# Editing a minibinder against a bacterial EF-hand protein

A tryptophan in a loop near the C terminus marked the binding site on the target, a bacterial EF-hand domain-containing protein or one domain of it. The binder was a 94-residue, three-helix miniprotein. All structures and outcomes here were computed, and none was tested experimentally.

Target sequence: MEQEMFAVLNRQRQENEQRELLACNDSTVQFGLTLTAEDAAELTAARNETLKKYERVEFGRGMLDRLVLTFCDSEYISQDEYPDTLAALQEIFYKFKNESNDMLTDTELLNFMKEQFEEVCRGDLDYLADTCLERFTRAVRAGYRGYESSDGLGDYEQFSEEQRWDKELYLQVLHDLCWS

Starting binder: MSLEEKVNILYRQVQKMLEQIDDIEEEDIDEVIEVTELAIKVAEERIEGTKELLKEVSDEEEIRFLRRFLNMLEASLKVLEEIYEFLMEARARL

Predicted starting complex, target first:
């Protein structure tokens, strides 16, 4: 009974996510890029596999519709390649997110990826994933190098505290969202 | 702070809570769940109140404001309900 209820809720969530993804067509059609219902289903399935691969959990709207809206004006994406490109960008996004230990907000990371995709990679997804990731990883390590040289455990403890669940921050933001 | 920024912070904190569940006090999770339930109730009440106001308002500018406000409330409620589901999952792991 509990597992059956969970299965129903998960199916409803997946259907809602597909519907929201298709709703992005209203915004992207002006750029000549749209998704079919089959594309949305395949992208949602690819999202679930990507989240599992990178040990991530997504809440709410997820990142897929944000990727759609962020990249829809790119001259380097054709309609024929659009679903595959989005799936690749989603995988690259979570890879970068993990390599940076969440040091960037989702918005900052999306903007970084869009800038690199357009200006450096000129639409080359392999270059984005391989070369830009290497540079990104070096930047993250540069931000942590001073702590690693003093005491690797100490550096880890500092980042762990900044990465710790913060009840008061949650409650404050929740209050600002609902009561302000 | 924008709605998107607030939502991202809430999701990140829930994600951290799930990852760190073994280090988190049951009392803290219970408090977070209780306040989240209250936030959901407040959002539902504001949504209903806003819908009732829309039945009475005829000024076009006020209608546009109330519809945007309603859209924001409904988006917030959707986020809170999803967060609540994950909080209940976290609680069950304790």
């Amino acid at each position: 009974m509990e597992q059956e209820m969970f299965a129903v809720l998960n199916r409803q969530r997946q259907e809602n996510e597909q519907r929201e993804l298709l709703a992005c067509n209203d915004s992207t059609v002006q750029f000549g890029l749209t998704l079919t219902a089959e594309d949305a289903a395949e992208l949602t399935a690819a999202r679930n596999e990507t989240l599992k691969k990178y040990e991530r959990v997504e809440f709410g709207r997820g990142m897929l519709d944000r990727l759609v809206l962020t990249f829809c004006d790119s001259e380097y994406i054709s309609q024929d390649e659009y679903p595959d490109t989005l799936a690749a960008l989603q995988e690259i996004f979570y890879k970068f997110k993990n390599e940076s230990n969440d040091m960037l907000t989702d918005t900052e990371l999306l903007n970084f990826m869009k800038e690199q995709f357009e200006e450096v990679c000129r639409g080359d997804l392999d270059y984005l994933a391989d070369t830009c990731l290497e540079r990104f990883t070096r930047a993250v390590r540069a931000g942590y190098r001073g702590y690693e040289s003093s005491d690797g455990l100490g550096d880890y403890e500092q980042f762990s505290e900044e990465q710790r669940w913060d009840k008061e921050l949650y409650l404050q933001v929740l209050h600002d969202l609902c009561w302000s | 702070m924008s709605l998107e920024e607030k939502v991202n912070i809430l999701y990140r904190q829930v994600q951290k809570m799930l990852e760190q569940i073994d280090d988190i006090e049951e009392e803290d999770i219970d408090e977070v769940i209780e306040v989240t339930e209250l936030a959901i109730k407040v959002a539902e009440e504001r949504i209903e109140g806003t819908k009732e106001l829309l039945k009475e308002v005829s000024d076009e500018e006020e209608i546009r404001f109330l519809r945007r406000f309603l859209n924001m409330l409904e988006a917030s409620l959707k986020v809170l309900e999803e967060i609540y589901e994950f909080l209940m999952e976290a609680r069950a792991r304790l």

The binder's first two helices met that tryptophan, Trp165, and the target helix running from Lys167 to Trp179. Each variant was made from, and compared with, the current lead, initially the starting design.

## E4M/V35I

The edits E4M/V35I brought a decline in predicted binding. Binder Glu4, in helix 1, had made no steady contact, while Val35, in helix 2, lay against target Leu171 and Leu174. Isoleucine may have crowded those leucines, but the variant could not be placed reliably and neither edit was isolated.

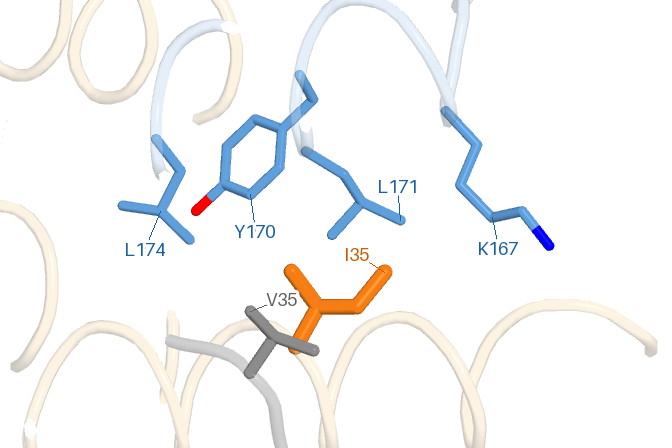
V35I on the earlier pose near Leu171 and Leu174, with the old side chain gray, the new one orange and target residues blue. The close-ups each come from a single predicted structure, whose polar contacts are dashed; the text goes by what most predictions agree on, which may be fewer bonds.

## V32R/F86K

V32R/F86K was predicted to bind far less tightly than the current lead. Binder Val32 (helix 2) had nestled against target Trp165, Lys167 and Tyr170, and Phe86 (helix 3) against target Val57 and Phe59. No dependable pose emerged; both edits put positive charge into largely nonpolar contacts, a plausible cost.

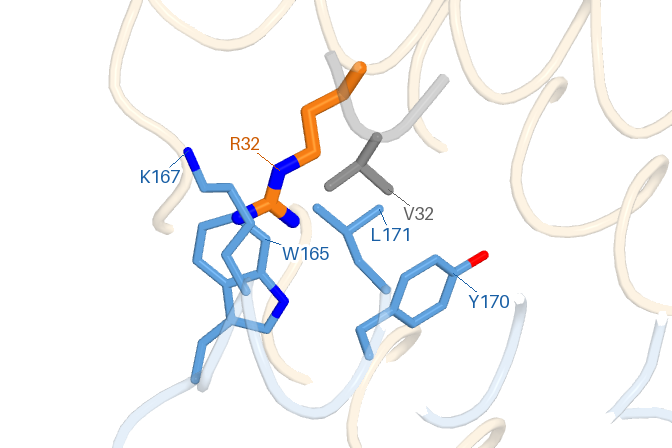
V32R on the earlier pose, near target Trp165, Lys167 and Tyr170.

## E31D/F86I

The binder bearing E31D/F86I was modelled as holding the target less well. Its placement was uncertain. The shorter aspartate may have strained the salt bridge from binder Glu31 (helix 2) to target Lys167, or isoleucine may have poorly replaced the ring of Phe86.

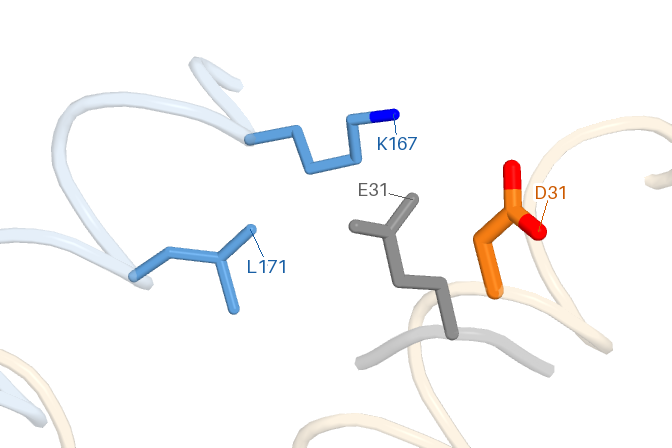
E31D on the earlier pose, near target Lys167 and Leu171.

## Y11L/A39D/E82Q

For Y11L/A39D/E82Q, the prediction was weaker binding. Binder Tyr11 (helix 1) had touched target Phe59, Ala39 (helix 2) had faced target Leu174, Cys178 and Trp179, and Glu82 (helix 3) had lacked a steady partner. Burying aspartate in that hydrophobic patch seemed unfavorable, although no reliable pose confirmed this.

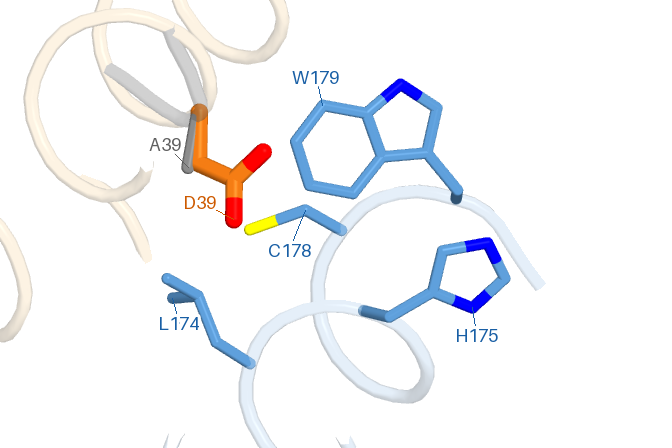
A39D on the earlier pose, near target Leu174, Cys178 and Trp179.

## E31V/F86L

In silico, the affinity of E31V/F86L declined relative to the current lead. Valine could not form the salt bridge to target Lys167, and leucine offered target Val57 and Phe59 no aromatic face. With the pose unresolved, either loss could have been responsible.

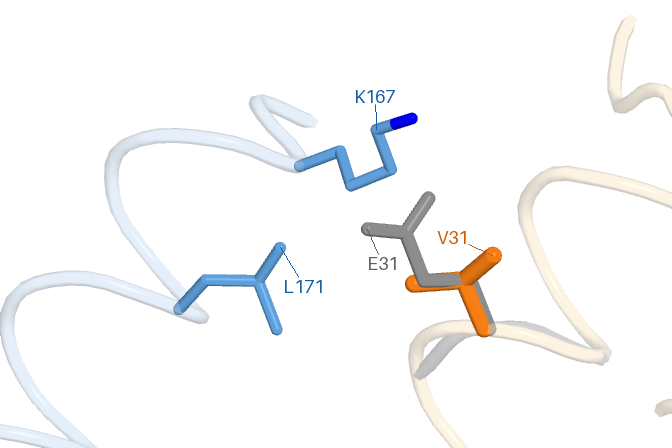
E31V on the earlier pose, near target Lys167 and Leu171.

## Y11I/Q15R/I83L

The edits Y11I/Q15R/I83L brought an improvement in predicted binding, and the variant became the current lead. The pose shifted. Binder Ile11 exchanged the tyrosine's contact with target Phe59 for target Phe6, Leu9 and Val57. Further along helix 1, Gln15 had only grazed target Val57 and Phe59, whereas Arg15 reached target Phe6 and formed a salt bridge with Glu55. In helix 3, Ile83 had rested on target Tyr170; Leu83 merely brushed it and target Met5. Hydrophobic fit and charge pairing could both have helped, but the edits were not separated.

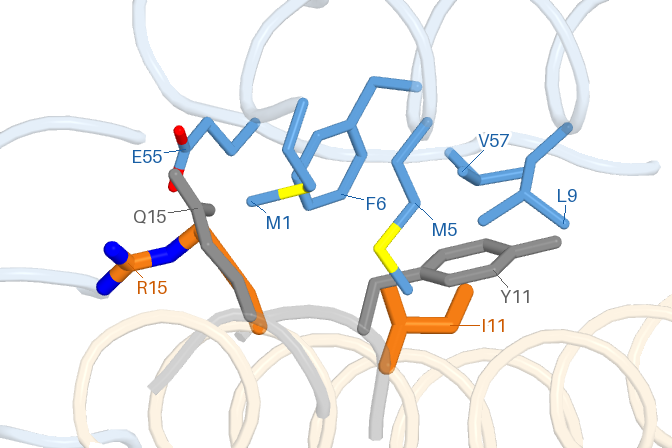
Q15R and Y11I near target Phe6, Leu9, Glu55 and Val57, with the old binder laid onto the new pose.

## I9D/D28N

I9D/D28N was expected to bind much less tightly. Binder Ile9 (helix 1) had contacted target Asp102, Leu169 and Val173, and Asp28 (helix 2) had lain against target Trp165 while pairing with Lys167. The pose was unreliable, but the edits placed an acid beside another acid and removed a salt-bridging charge.

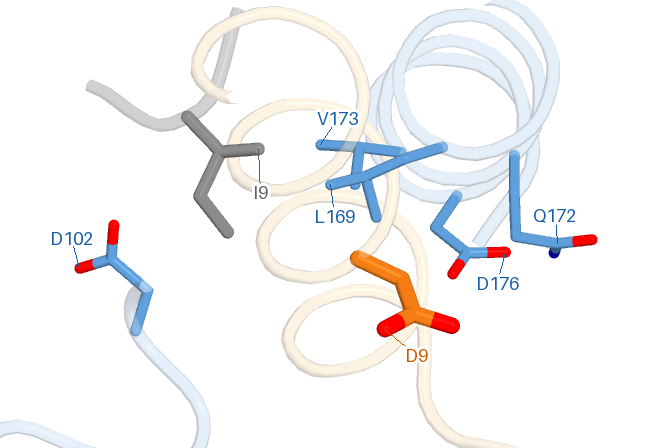
I9D on the earlier pose, near target Asp102, Leu169 and Val173.

## E4P/Q13M/V32R

The binder bearing E4P/Q13M/V32R held the target far less well in the prediction. No trustworthy pose was found. In helix 1, binder Glu4 had by now hydrogen-bonded to the backbone of target Phe59, and Gln13 to that of target Asp166. Proline can disturb a helix, methionine lacks glutamine's amide, and arginine again intruded beside target Trp165, so several causes were possible.

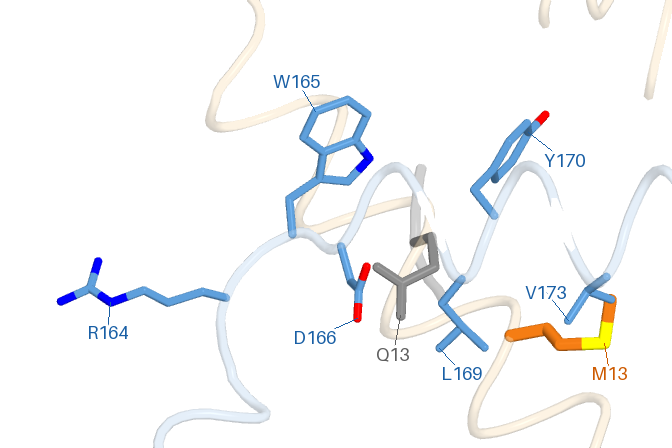
Q13M on the earlier pose, near target Trp165, Asp166 and Tyr170.

## N8E

For N8E, the computed result was much weaker binding. Binder Asn8 (helix 1) had lain against target Arg56 and hydrogen-bonded to the backbone of Val57. The variant had no dependable pose. Despite the nearby arginine, a longer, acidic side chain apparently could not replace the short amide.

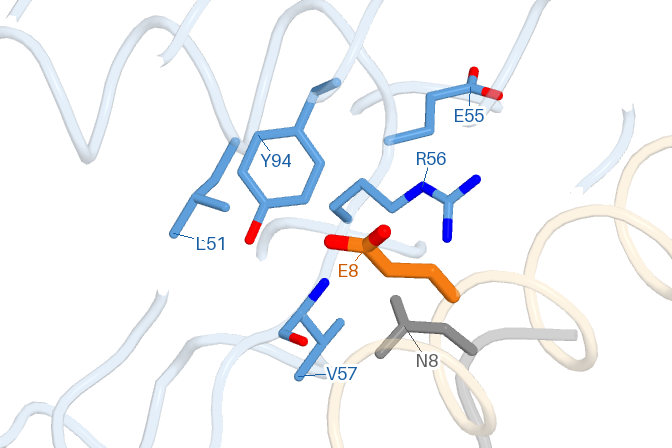
N8E on the earlier pose, near target Glu55, Arg56 and Val57.

## N8S/E82D

In silico, the affinity of N8S/E82D fell far below that of the current lead. Its placement was doubtful. Serine may have been too short to reach the backbone of target Val57, but binder Glu82, now touching target Val8 and Leu9, was shortened too.

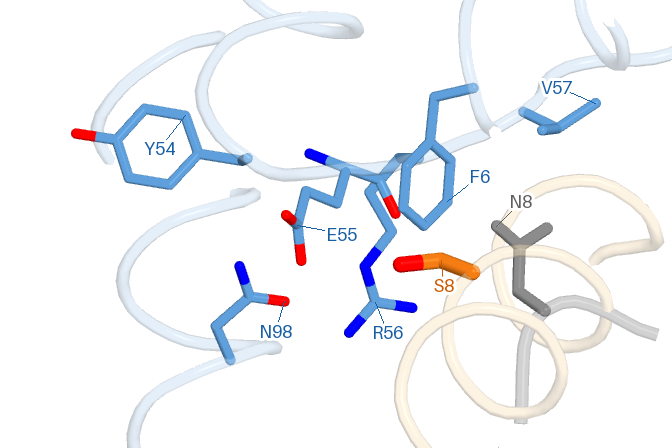
N8S on the earlier pose, near target Arg56 and Val57.

## A39F

The edit A39F brought a decline in predicted binding. Binder Ala39 had touched only target Leu174 in the current lead; phenylalanine also reached His175, Cys178 and Trp179. Elsewhere contacts were both gained and lost, with binder Arg15 leaving target Phe6. The added bulk may have disturbed the overall fit.

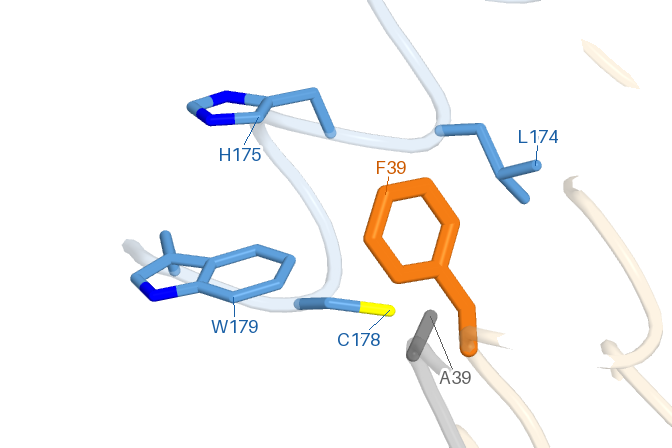
A39F near target Leu174, His175, Cys178 and Trp179.

## L38F/A39L

L38F/A39L was predicted to bind less tightly. Binder Leu38 (helix 2) had skimmed target Trp179, whereas Phe38 found no steady partner. Leu39 extended to target Cys178 and Trp179, yet binder Arg15 again left target Phe6. The result was consistent with a preference for a small residue at position 39, without isolating it.

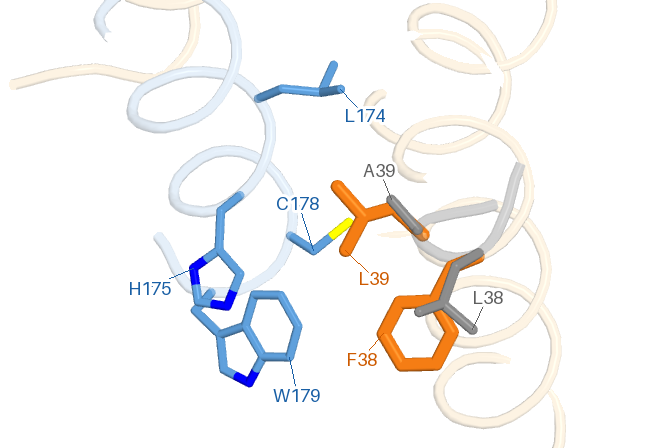
A39L and L38F near target Leu174, Cys178 and Trp179, with the old binder laid onto the new pose.

## S76N

The binder bearing S76N was modelled as gripping the target far less well. Binder Ser76 (helix 3) had lightly touched target Phe59, while asparagine lay against target Leu177. A larger polar group may have suited these nonpolar neighbors poorly, but the contacts did not explain so large a drop.

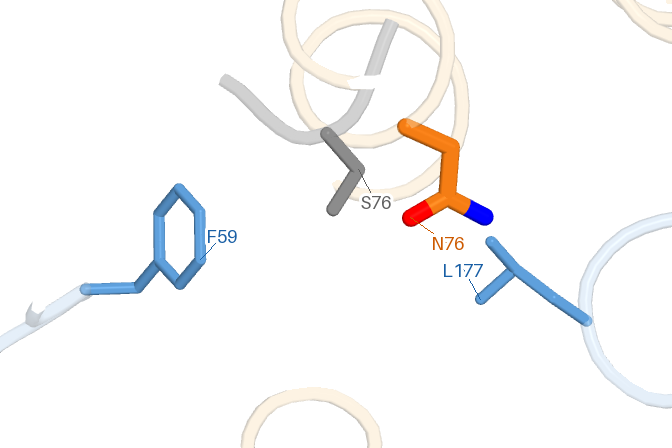
S76N near target Phe59 and Leu177.

## L38K

For L38K, the prediction was stronger binding, and the edit was carried forward. Where binder Leu38 had only skimmed target Trp179, lysine settled against it. Lysine's long chain can lie along an indole ring while its charge stays solvated, a possible source of the gain. Binder Glu4 also acquired a hydrogen bond to the backbone of target Gly60.

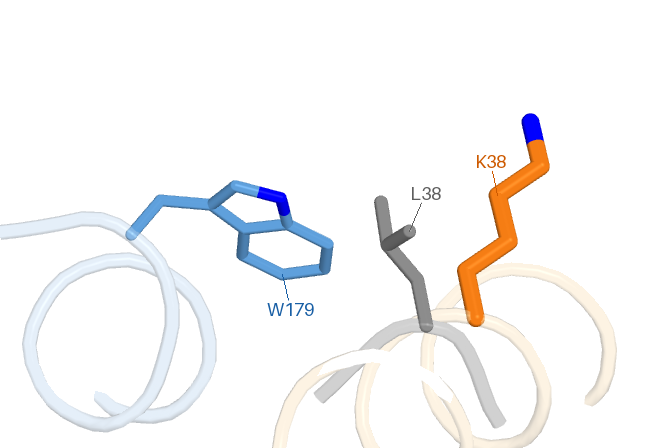
L38K beside target Trp179.

## L10F/Q13Y/F86E

In silico, the affinity of L10F/Q13Y/F86E declined steeply. Binder Leu10 (helix 1) had fitted against target Tyr170, Val173 and Leu174, Gln13 had bonded to the backbone of target Asp166, and Phe86 now bordered target Met1 and Glu2. The pose was unresolved; crowding by the new rings or repulsion from target Glu2 could have contributed.

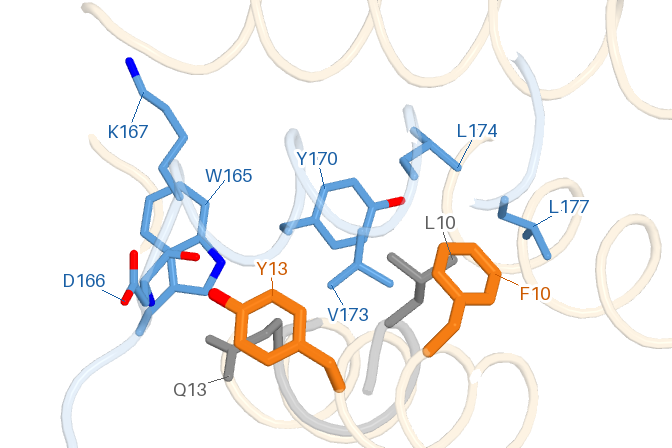
Q13Y and L10F on the earlier pose, near target Asp166, Tyr170, Val173 and Leu174.

## L3V/R46K

The edits L3V/R46K brought an improvement in predicted binding, and both were retained. In helix 1, binder Val3 kept the leucine's contact with target Leu177 and added Phe59. In helix 2, Arg46 had hydrogen-bonded to the backbone of target Leu177, and Lys46 bonded to that of Cys178 instead. The slimmer side chains may have seated better, though their contributions were not separated.

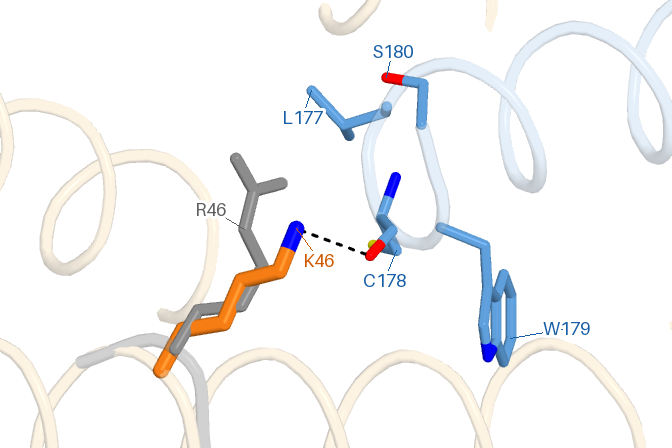
R46K near target Leu177, Cys178 and Trp179.

## Q20M/E31Y/V32W

Q20M/E31Y/V32W was expected to bind far less tightly than the current lead. It could not be placed with confidence. The edits removed the amide linking binder Gln20 (helix 1) to the backbone of target Gln163 and Trp165, and the charge pairing Glu31 with target Lys167. Tryptophan may also have overfilled the space Val32 had occupied.

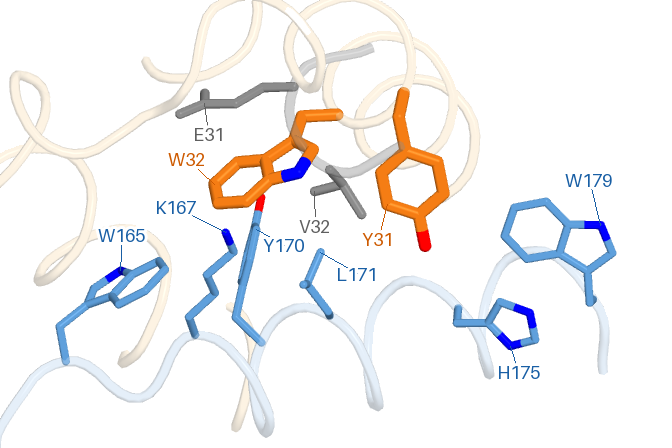
V32W and E31Y near target Trp165, Lys167, Tyr170 and Leu171.

## R15E

The binder bearing R15E held the target far less well in the prediction. Binder Arg15 had formed a salt bridge with target Glu55; glutamate touched only target Phe6. The pose shifted, and binder Glu4 and Glu5 lost hydrogen bonds to the target backbone. Turning attraction into repulsion was the likely cause.

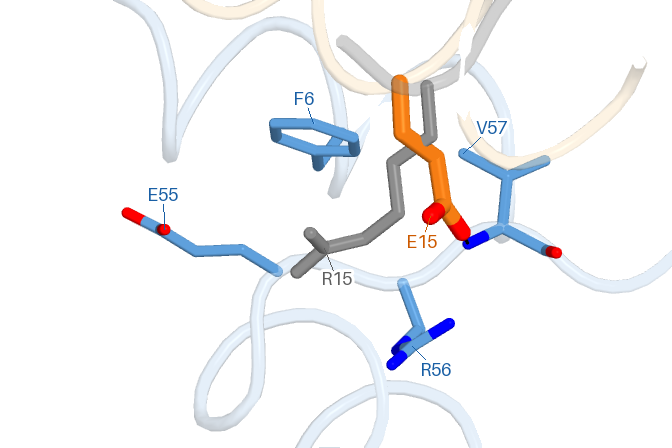
R15E near target Phe6 and Glu55, with the old binder laid onto the new pose.

## The final design and the target's preferences

The best design carried L3V/Y11I/Q15R/L38K/R46K/I83L. It was predicted to bind far better than the starting design, with a confidently modelled interface.

Final binder: MSVEEKVNILIRQVRKMLEQIDDIEEEDIDEVIEVTEKAIKVAEEKIEGTKELLKEVSDEEEIRFLRRFLNMLEASLKVLEELYEFLMEARARL

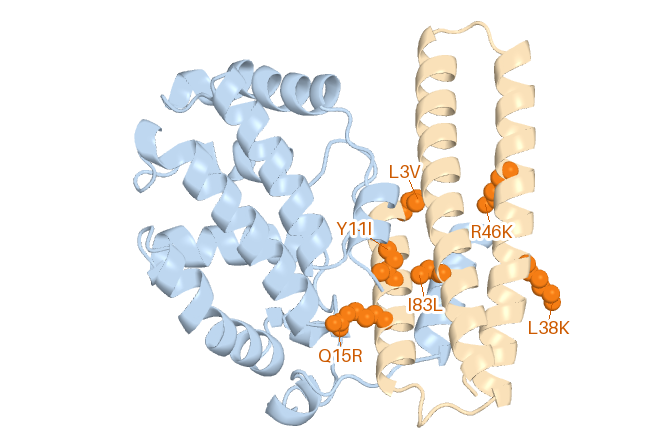
The final complex, with the target pale blue, the binder pale orange and side chains that differ from the start as orange spheres.

The predictions favored compact aliphatic residues on the hydrophobic surface: binder Ile9, Leu10, Val32, Val35 and Ala39 along the target's C-terminal helix, Val3 against target Phe59 and Leu177, and Ile11 against target Phe6 and Val57. Lysine at binder position 38 suited target Trp179.

Around these, they favored a positive residue at binder position 15 facing target Glu55, and acids at 28 and 31 facing target Lys167. Binder Asn8, Gln13, Gln20 and Lys46 supplied hydrogen bonds to the target backbone, and every variant replacing Phe86 fared worse.

Single edits argued most directly against glutamate at binder positions 8 and 15, phenylalanine at 39 and asparagine at 76. Combined edits suggested, less firmly, avoiding bulk at 32 and charge within hydrophobic contacts. Additional contacts alone did not ensure better predicted binding.